Scientist: The target is a cupredoxin domain-containing protein from Cellvibrio, with this sequence: MKWSLGKYSWFLLFLASNVCAIDACPTFTIAITKNIVDPDILVVPANTKIKLIILNNDQTPEEFESRPLKVKKIIMGKTQVIVFIGPLPAGDYTFTGAYHPRSTGGVVRATSPVEVKK

The starting minibinder is: DDEEQYKEIEKKFKELKKLGFKDSELKSLYDLFTEEDGELEYESFKYVLENPDQAKFLLRKLKEQQ

Here is the predicted structure of the unmutated complex.
């Protein structure tokens, strides 16, 4: 019964590296107001799973879209959504508002080893 | 539950049809909020159905993508 032993070794590896309760993930907010994101550069810890709240303060829907973050999410006017991103290697990850691409956009900047709070 | 959700959606569809929304448009809105696994984002979709002006915005954006 070699299968059972392999299963337990696999569990130990996952438990050691991947435990993040949804409310325990570092939480960051991007707010959209008058088609402008705030902050336009969001600094987050690298290699860390992130809870991202996207708040749409405008009357019209927006689509938060980022190929490098692998996110495409509609946020209705006057609502918010929660997405999870990362762990991200250190670097810059651009995003846009697909419904207002000329004005709605920014960057998620993953930095290491510095602790970052927003 | 699911049965109550379907009844609410049917009620809202009838109201939107009286405002001039076509069946194909309502289906397009439904598809926007349906995950890859076929699961509907019900609260977001309910919000769309309760806000016809925002629903029209989404339909316009869908046409622009085609």
């Amino acid at each position: 019964m070699k299968w059972s032993l392999g299963k337990y070794s696999w569990f130990l590896l996952f438990l050691a590296s991947n435990v993040c309760a949804i409310d325990a993930c570092p939480t960051f907010t991007i707010a959209i107001t008058k088609n402008i994101v705030d902050p336009d550069i969001l600094v987050v810890p690298a290699n860390t799973k992130i809870k991202l709240i996207i708040l749409n303060n405008d009357q019209t829907p927006e689509e938060f879209e980022s190929r490098p973050l692998k996110v495409k999410k509609i946020i209705m006017g006057k609502t918010q959504v929660i997405v999870f991103i990362g762990p991200l290697p250190a670097g810059d990850y651009t995003f846009t508002g697909a419904y207002h691409p000329r004005s709605t956009g920014g960057v998620v900047r993953a930095t290491s080893p510095v602790e970052v709070k927003k | 539950d699911d049965e109550e959700q379907y009844k609410e959606i049917e009620k809202k569809f009838k109201e939107l049809k009286k405002l001039g929304f076509k069946d194909s448009e309502l289906k397009s809105l439904y598809d926007l909020f349906t995950e890859e696994d076929g699961e509907l984002e019900y609260e977001s979709f309910k919000y769309v159905l309760e806000n016809p002006d925002q629903a029209k915005f989404l339909l316009r954006k869908l046409k622009e993508q085609q």

Colleague: All structures and binding outcomes here are predicted from models of the complex, not measured.

Scientist: What does E35N+Q54N+K61V do to the binder?

Colleague: Computed binding goes down, and the binder docks differently. Its Gln54 originally hydrogen-bonds to the backbone of target Gln59 and Gly77; the shorter Asn54 bonds to target Tyr99 instead. Val61 trades lysine's backbone bond and packing at Tyr99 for contact with target Met76, while loop position 35 stays marginal. The lost bonds may matter, but no swap is isolated.

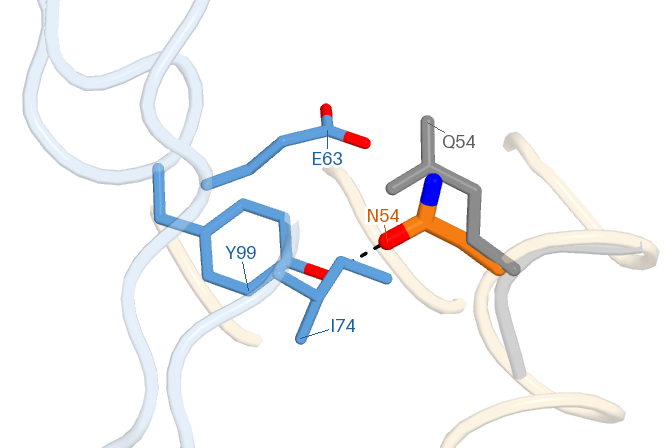
Q54N near target Glu63, Ile74 and Tyr99, with the old binder overlaid on the new pose, the old side chain gray, the new orange and target residues blue. In every panel, a dashed line is a polar contact in that particular model; some don't hold up in repeat predictions, and the text doesn't count them.

Scientist: And F57I+K61V, both in helix 4?

Colleague: Computed binding drops sharply, leaving no reliable pose. In the parent, still the starting design, Phe57 lies against target Thr60, Pro61 and Tyr99, and Lys61 also holds Tyr99. Two smaller, branched side chains probably cover that loop surface poorly.

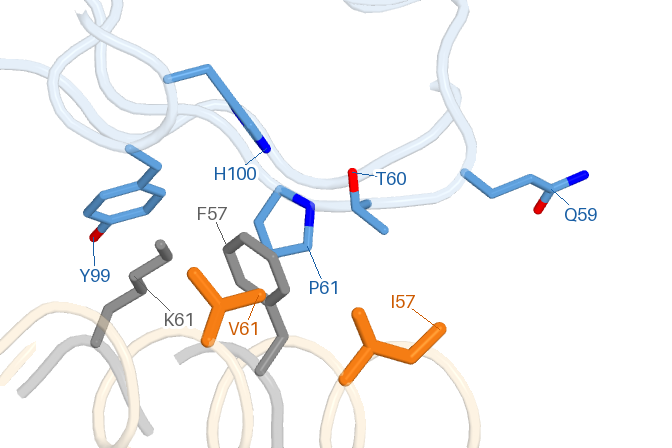
F57I+K61V beside target Thr60, Pro61 and Tyr99.

Scientist: What about F13M+L16F in helix 1?

Colleague: Computed binding goes up, so this becomes the parent. Neither original residue touches the target consistently. The pose shifts and flexible Met13 settles against target Trp3, while Phe16 stays out of contact. The added nonpolar contact could help, as could altered packing within the binder.

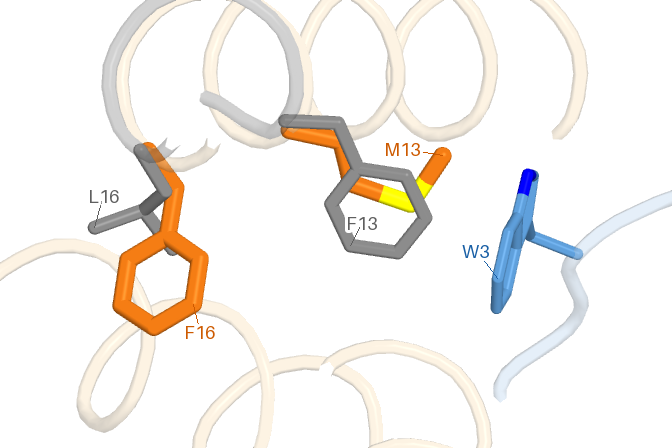
F13M+L16F near target Trp3, with the old binder overlaid on the new pose.

Scientist: How does F33K+E39Q fare?

Colleague: It lowers computed binding. The parent's loop residue Phe33 rests on target Ile74 and Met76, which Lys33 only grazes, and Gln39 loses glutamate's bond to the backbone of target Gly6. The binder moves, and its Glu41 loses a salt bridge to target Lys73. A charge plausibly suits that greasy patch poorly, though either swap could be responsible.

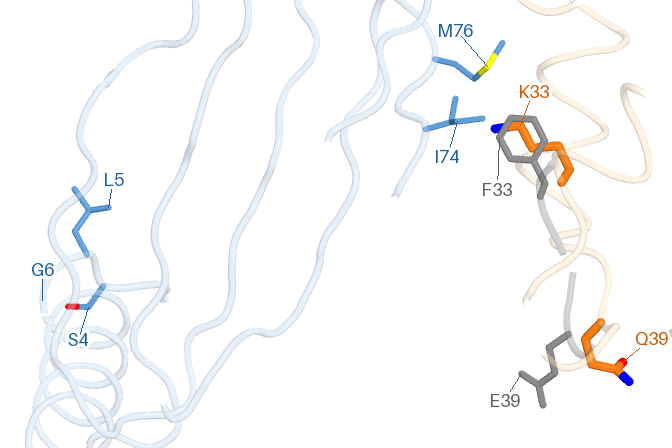
F33K+E39Q with target Gly6, Ile74 and Met76.

Scientist: What happens with D2V+Q5A+Q54I?

Colleague: Computed binding falls steeply, with no dependable docking. In the parent's helix 1, Asp2 brushes target Leu5 and Gln5 packs against it. Isoleucine at 54 has no amide to bond with the backbone of target Gln59 and Gly77, which seems the likeliest cost among the three.

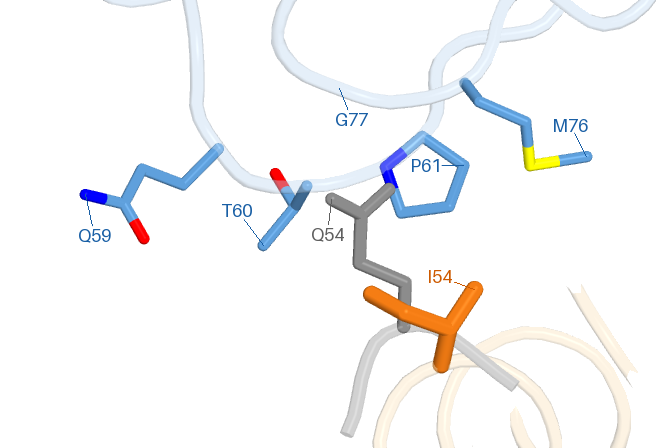
Q54I beside target Gln59, Pro61, Met76 and Gly77.

Scientist: And L32P on its own?

Colleague: Up goes computed binding, and the swap is carried forward. Pro32 packs against target Ile74 just as leucine does, but the pose shifts. Binder Leu58 leaves target Pro61 and Met76 for Ile74, Phe33 releases Met76, and Gln65 gains a hydrogen bond to target Glu63. Proline restricts the backbone, so it may set this loop in a shape that seats the binder better.

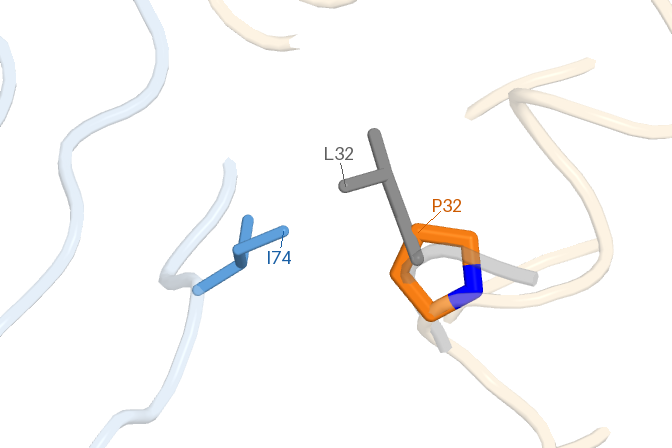
L32P next to target Ile74.

Scientist: Where does Y47L+F57M+L62Q lead?

Colleague: To a large fall in computed binding. The parent's Tyr47, in helix 3, packs on target Met76 and Thr79 and bonds to the Gly77 backbone; Leu47 merely skims Met76. Met57 keeps target Thr60 and Pro61 but loses Tyr99, and position 62 loses its faint touch there. As the pose shifts, binder Leu58 regains Pro61, but the bonds from Gln54 to target Gln59 and from Gln65 to target Glu63 vanish. Removing two aromatic rings probably costs too much coverage.

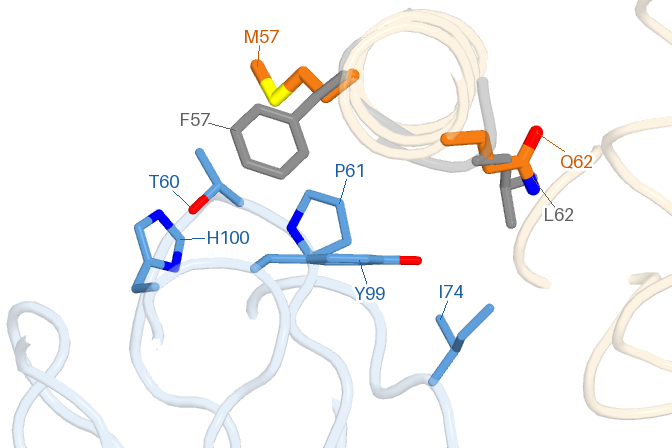
F57M+L62Q near target Thr60, Pro61 and Tyr99.

Scientist: What does K61V do alone?

Colleague: Computed binding goes down a long way. Valine still packs against target Tyr99 but cannot make lysine's hydrogen bond to its backbone. Binder Phe57 also loses Tyr99, Gln54 loses target Pro61, and Gln65 loses its bond. New contacts with target Lys73 and Met76 do not compensate. Lysine's reach and charged tip seem to secure this end of helix 4.

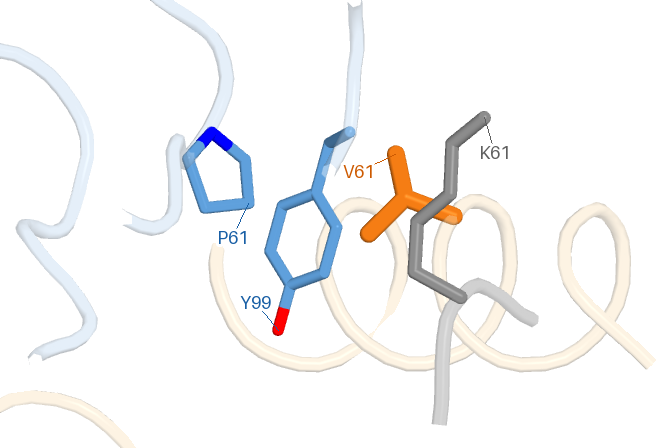
K61V with target Pro61 and Tyr99.

Scientist: How about E41S+Q54E?

Colleague: The variant shows much lower computed binding and no trustworthy pose. Serine is too short and lacks the charge to replace the salt bridge from binder Glu41 to target Lys73. Glutamate at 54 keeps glutamine's shape but loses its hydrogen-bond donor. Either could explain the fall.

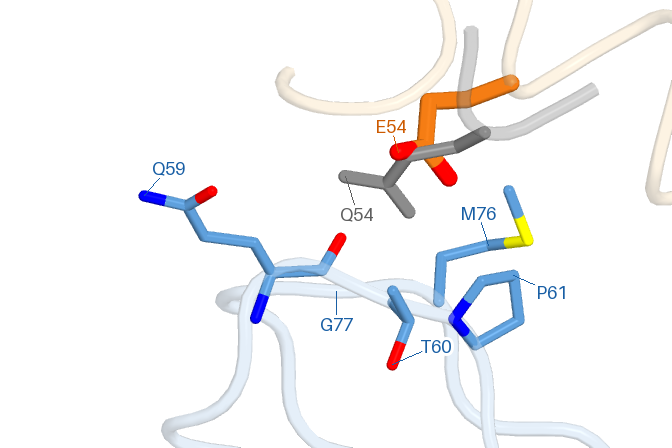
Q54E near target Gln59, Pro61, Met76 and Gly77.

Scientist: What comes of E35R+S44T+D53E?

Colleague: Computed binding rises, making this the parent. None of the three old residues has a lasting target contact, nor do Arg35 and Glu53. Thr44, in helix 3, lightly touches target Met76, and binder Leu58 packs against Met76 again. Slightly fuller burial of that methionine may help, but the contacts cannot assign the gain to one swap.

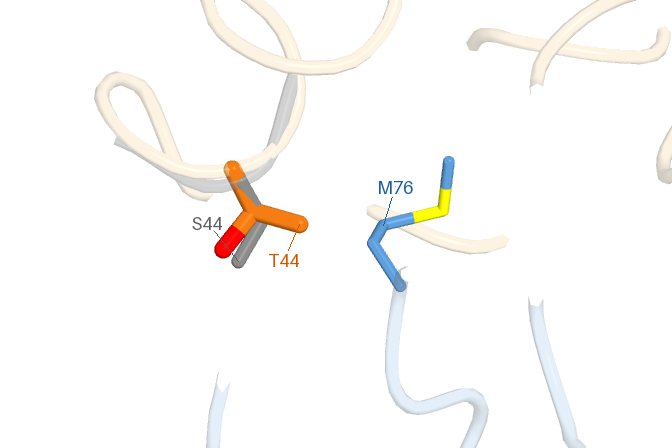
S44T beside target Met76.

Scientist: And V48W, in helix 3?

Colleague: Computed binding plunges, and the model finds no convincing complex. The parent's Val48 packs against target Met76, which binder Tyr47, Gln54 and Leu58 also surround. Tryptophan is probably too bulky for so crowded a spot.

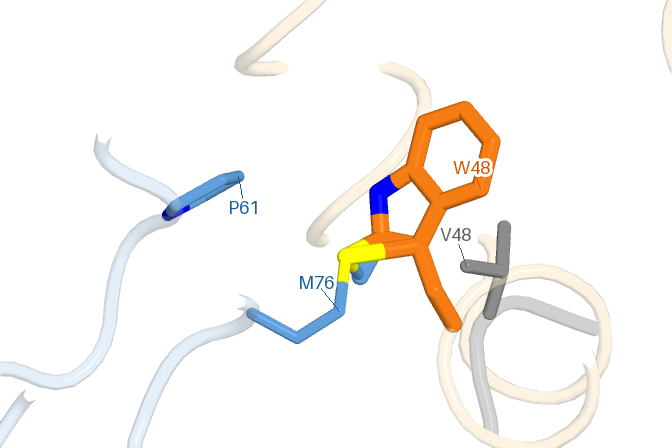
V48W near target Pro61 and Met76.

Scientist: What is the result of E41Y+F57S?

Colleague: A steep decline in computed binding, without a settled pose. Neutral Tyr41 cannot form the salt bridge to target Lys73, and small, polar Ser57 offers little to replace the ring lying across target Thr60, Pro61 and Tyr99. Their separate costs are unknown.

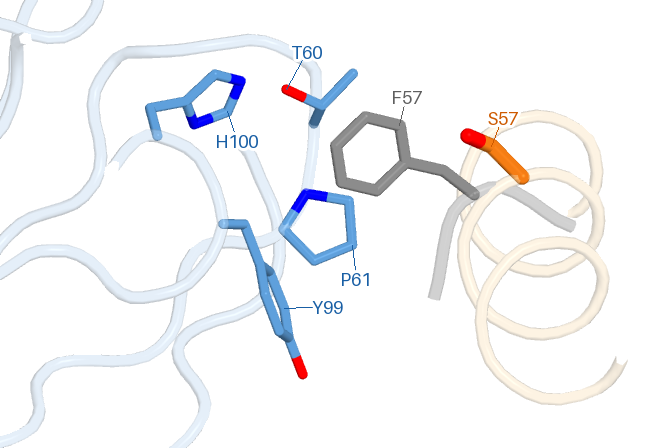
F57S overlaid on the parent's pose, with target Thr60, Pro61 and Tyr99.

Scientist: How does V48I+L62V compare?

Colleague: Its computed binding is far lower, and its placement is uncertain. Isoleucine adds just one carbon to the valine touching target Met76, so that space may be very tight, consistent with the tryptophan result. But while the parent's Leu62 hardly reaches target Tyr99, valine is a poorer helix former and could unsettle helix 4.

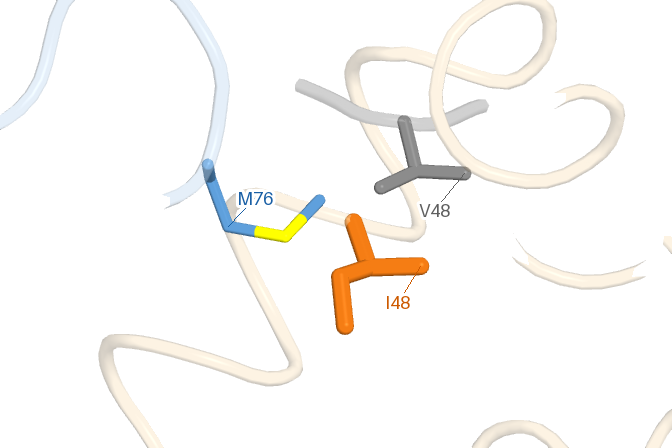
V48I next to target Met76.

Scientist: What about K61L?

Colleague: Computed binding again goes down sharply, with no reliable pose. Leucine suits a helix and could pack against target Tyr99, yet like valine it cannot supply lysine's bond to the backbone. That suggests greasy contact alone is insufficient here.

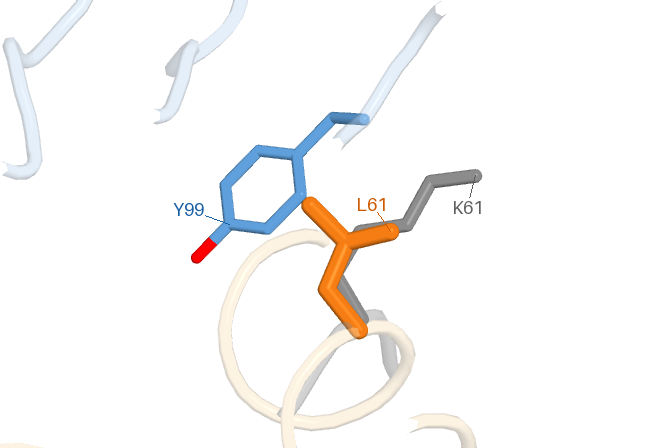
K61L overlaid on the parent's pose, beside target Tyr99.

Scientist: And Q54E by itself?

Colleague: That alone sends computed binding far down, and no clear docking remains. The parent's Gln54 bonds to the backbone of target Gln59 and Gly77 while packing among Pro61, Met76 and Gly77. Glutamate would partly bury a charge there and cannot donate to a backbone carbonyl. With the asparagine and isoleucine variants, this suggests that both length and amide matter.

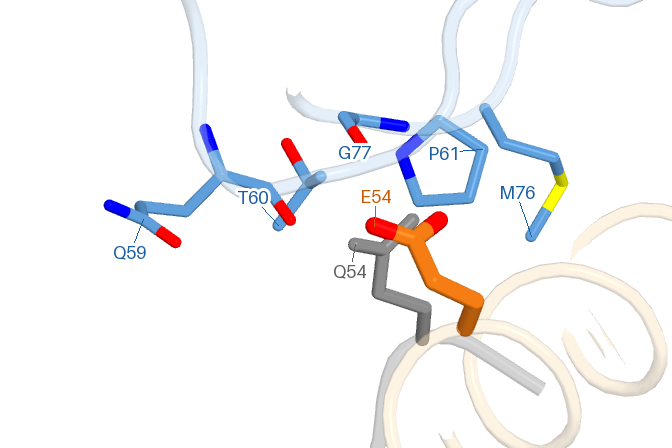
Q54E overlaid on the parent's pose, among target Gln59, Pro61, Met76 and Gly77.

Scientist: What does Y47E give?

Colleague: Much weaker computed binding. Glu47 still packs against target Met76 and Thr79, but tyrosine's bond to the Gly77 backbone is gone. Binder Leu58 also loses Met76, and Lys61 loses its bond to target Tyr99. As with leucine, the side chain probably lacks the ring's breadth and the hydroxyl's reach.

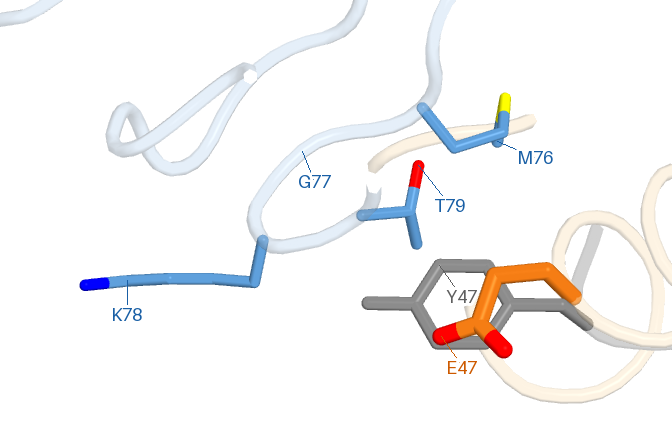
Y47E near target Met76, Gly77 and Thr79.

Scientist: How does E41N+L49M+Q65F turn out?

Colleague: Computed binding drops heavily, and the pose is unresolved. Asn41 lacks the charge that pairs with target Lys73, and Phe65 cannot make glutamine's hydrogen bond to target Glu63. The parent's Leu49 has no stable target contact, so the two polar losses are the likelier causes.

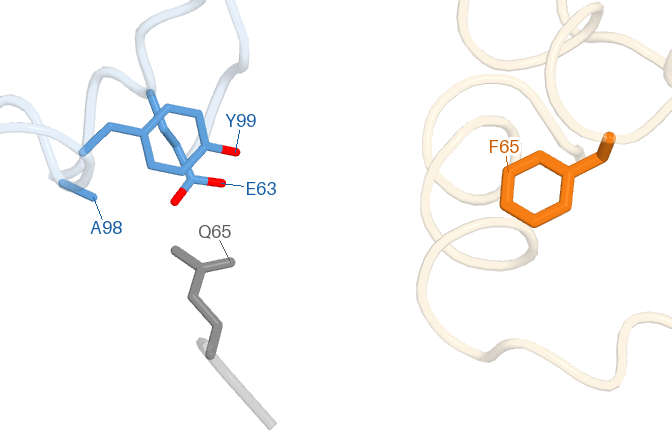
Q65F overlaid on the parent's pose, near target Glu63, Ala98 and Tyr99.

Scientist: And F33M+F57Y+Q65N?

Colleague: Computed binding goes down markedly. Met33 retains phenylalanine's contact with target Ile74. Tyr57 keeps target Thr60 and Pro61 and bonds to His100, but leaves Tyr99. The shorter Asn65 packs on Tyr99 instead of bonding to target Glu63. The pose shifts, bringing binder Leu58 onto Pro61 and breaking the Lys61 bond to Tyr99. The new hydrogen bond apparently cannot repay these losses.

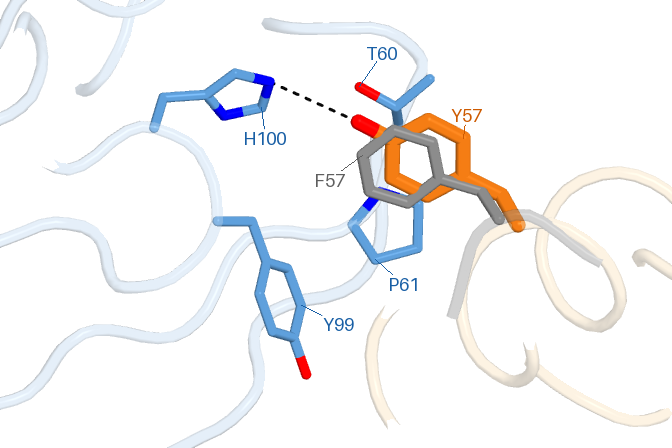
F57Y with target Thr60, Pro61, Tyr99 and His100.

Scientist: Which design is best overall?

Colleague: The one carrying F13M+L16F+L32P+E35R+S44T+D53E, with a confidently modelled interface and computed binding far above the start: DDEEQYKEIEKKMKEFKKLGFKDSELKSLYDPFTREDGELEYETFKYVLENPEQAKFLLRKLKEQQ

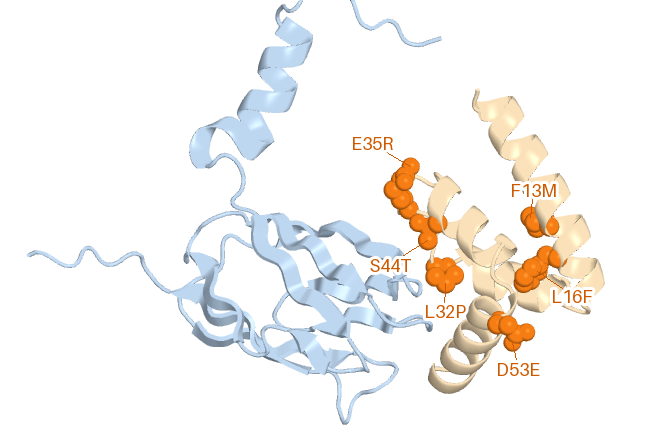
The final complex, with the target pale blue, the binder pale orange and side chains that differ from the start as orange spheres.

Scientist: So what does this target want from a binder?

Colleague: The predictions favor nonpolar cover over its Ile74, Met76, Pro61 and Tyr99, pinned by hydrogen bonds to its backbone. Single swaps support keeping binder Tyr47 for packing and bonding at Gly77, compact Val48 against Met76, neutral Gln54 bridging Gln59 and Gly77, and long, polar Lys61 at Tyr99. They also favor proline at 32, beside Ile74.

Combined swaps suggest, less firmly, keeping binder Phe57 across Thr60, Pro61 and Tyr99, Phe33 on Ile74, acidic Glu41 opposite Lys73, and Gln65 reaching Glu63. Binder Leu58 completes the nonpolar cover, though it is never varied.

The predictions disfavor bulk at 48, negative charge at 47 or 54, and greasy replacements for side chains that bond to the target's backbone. The computed gains come from the loop and the edges of the interface, with those central residues left intact.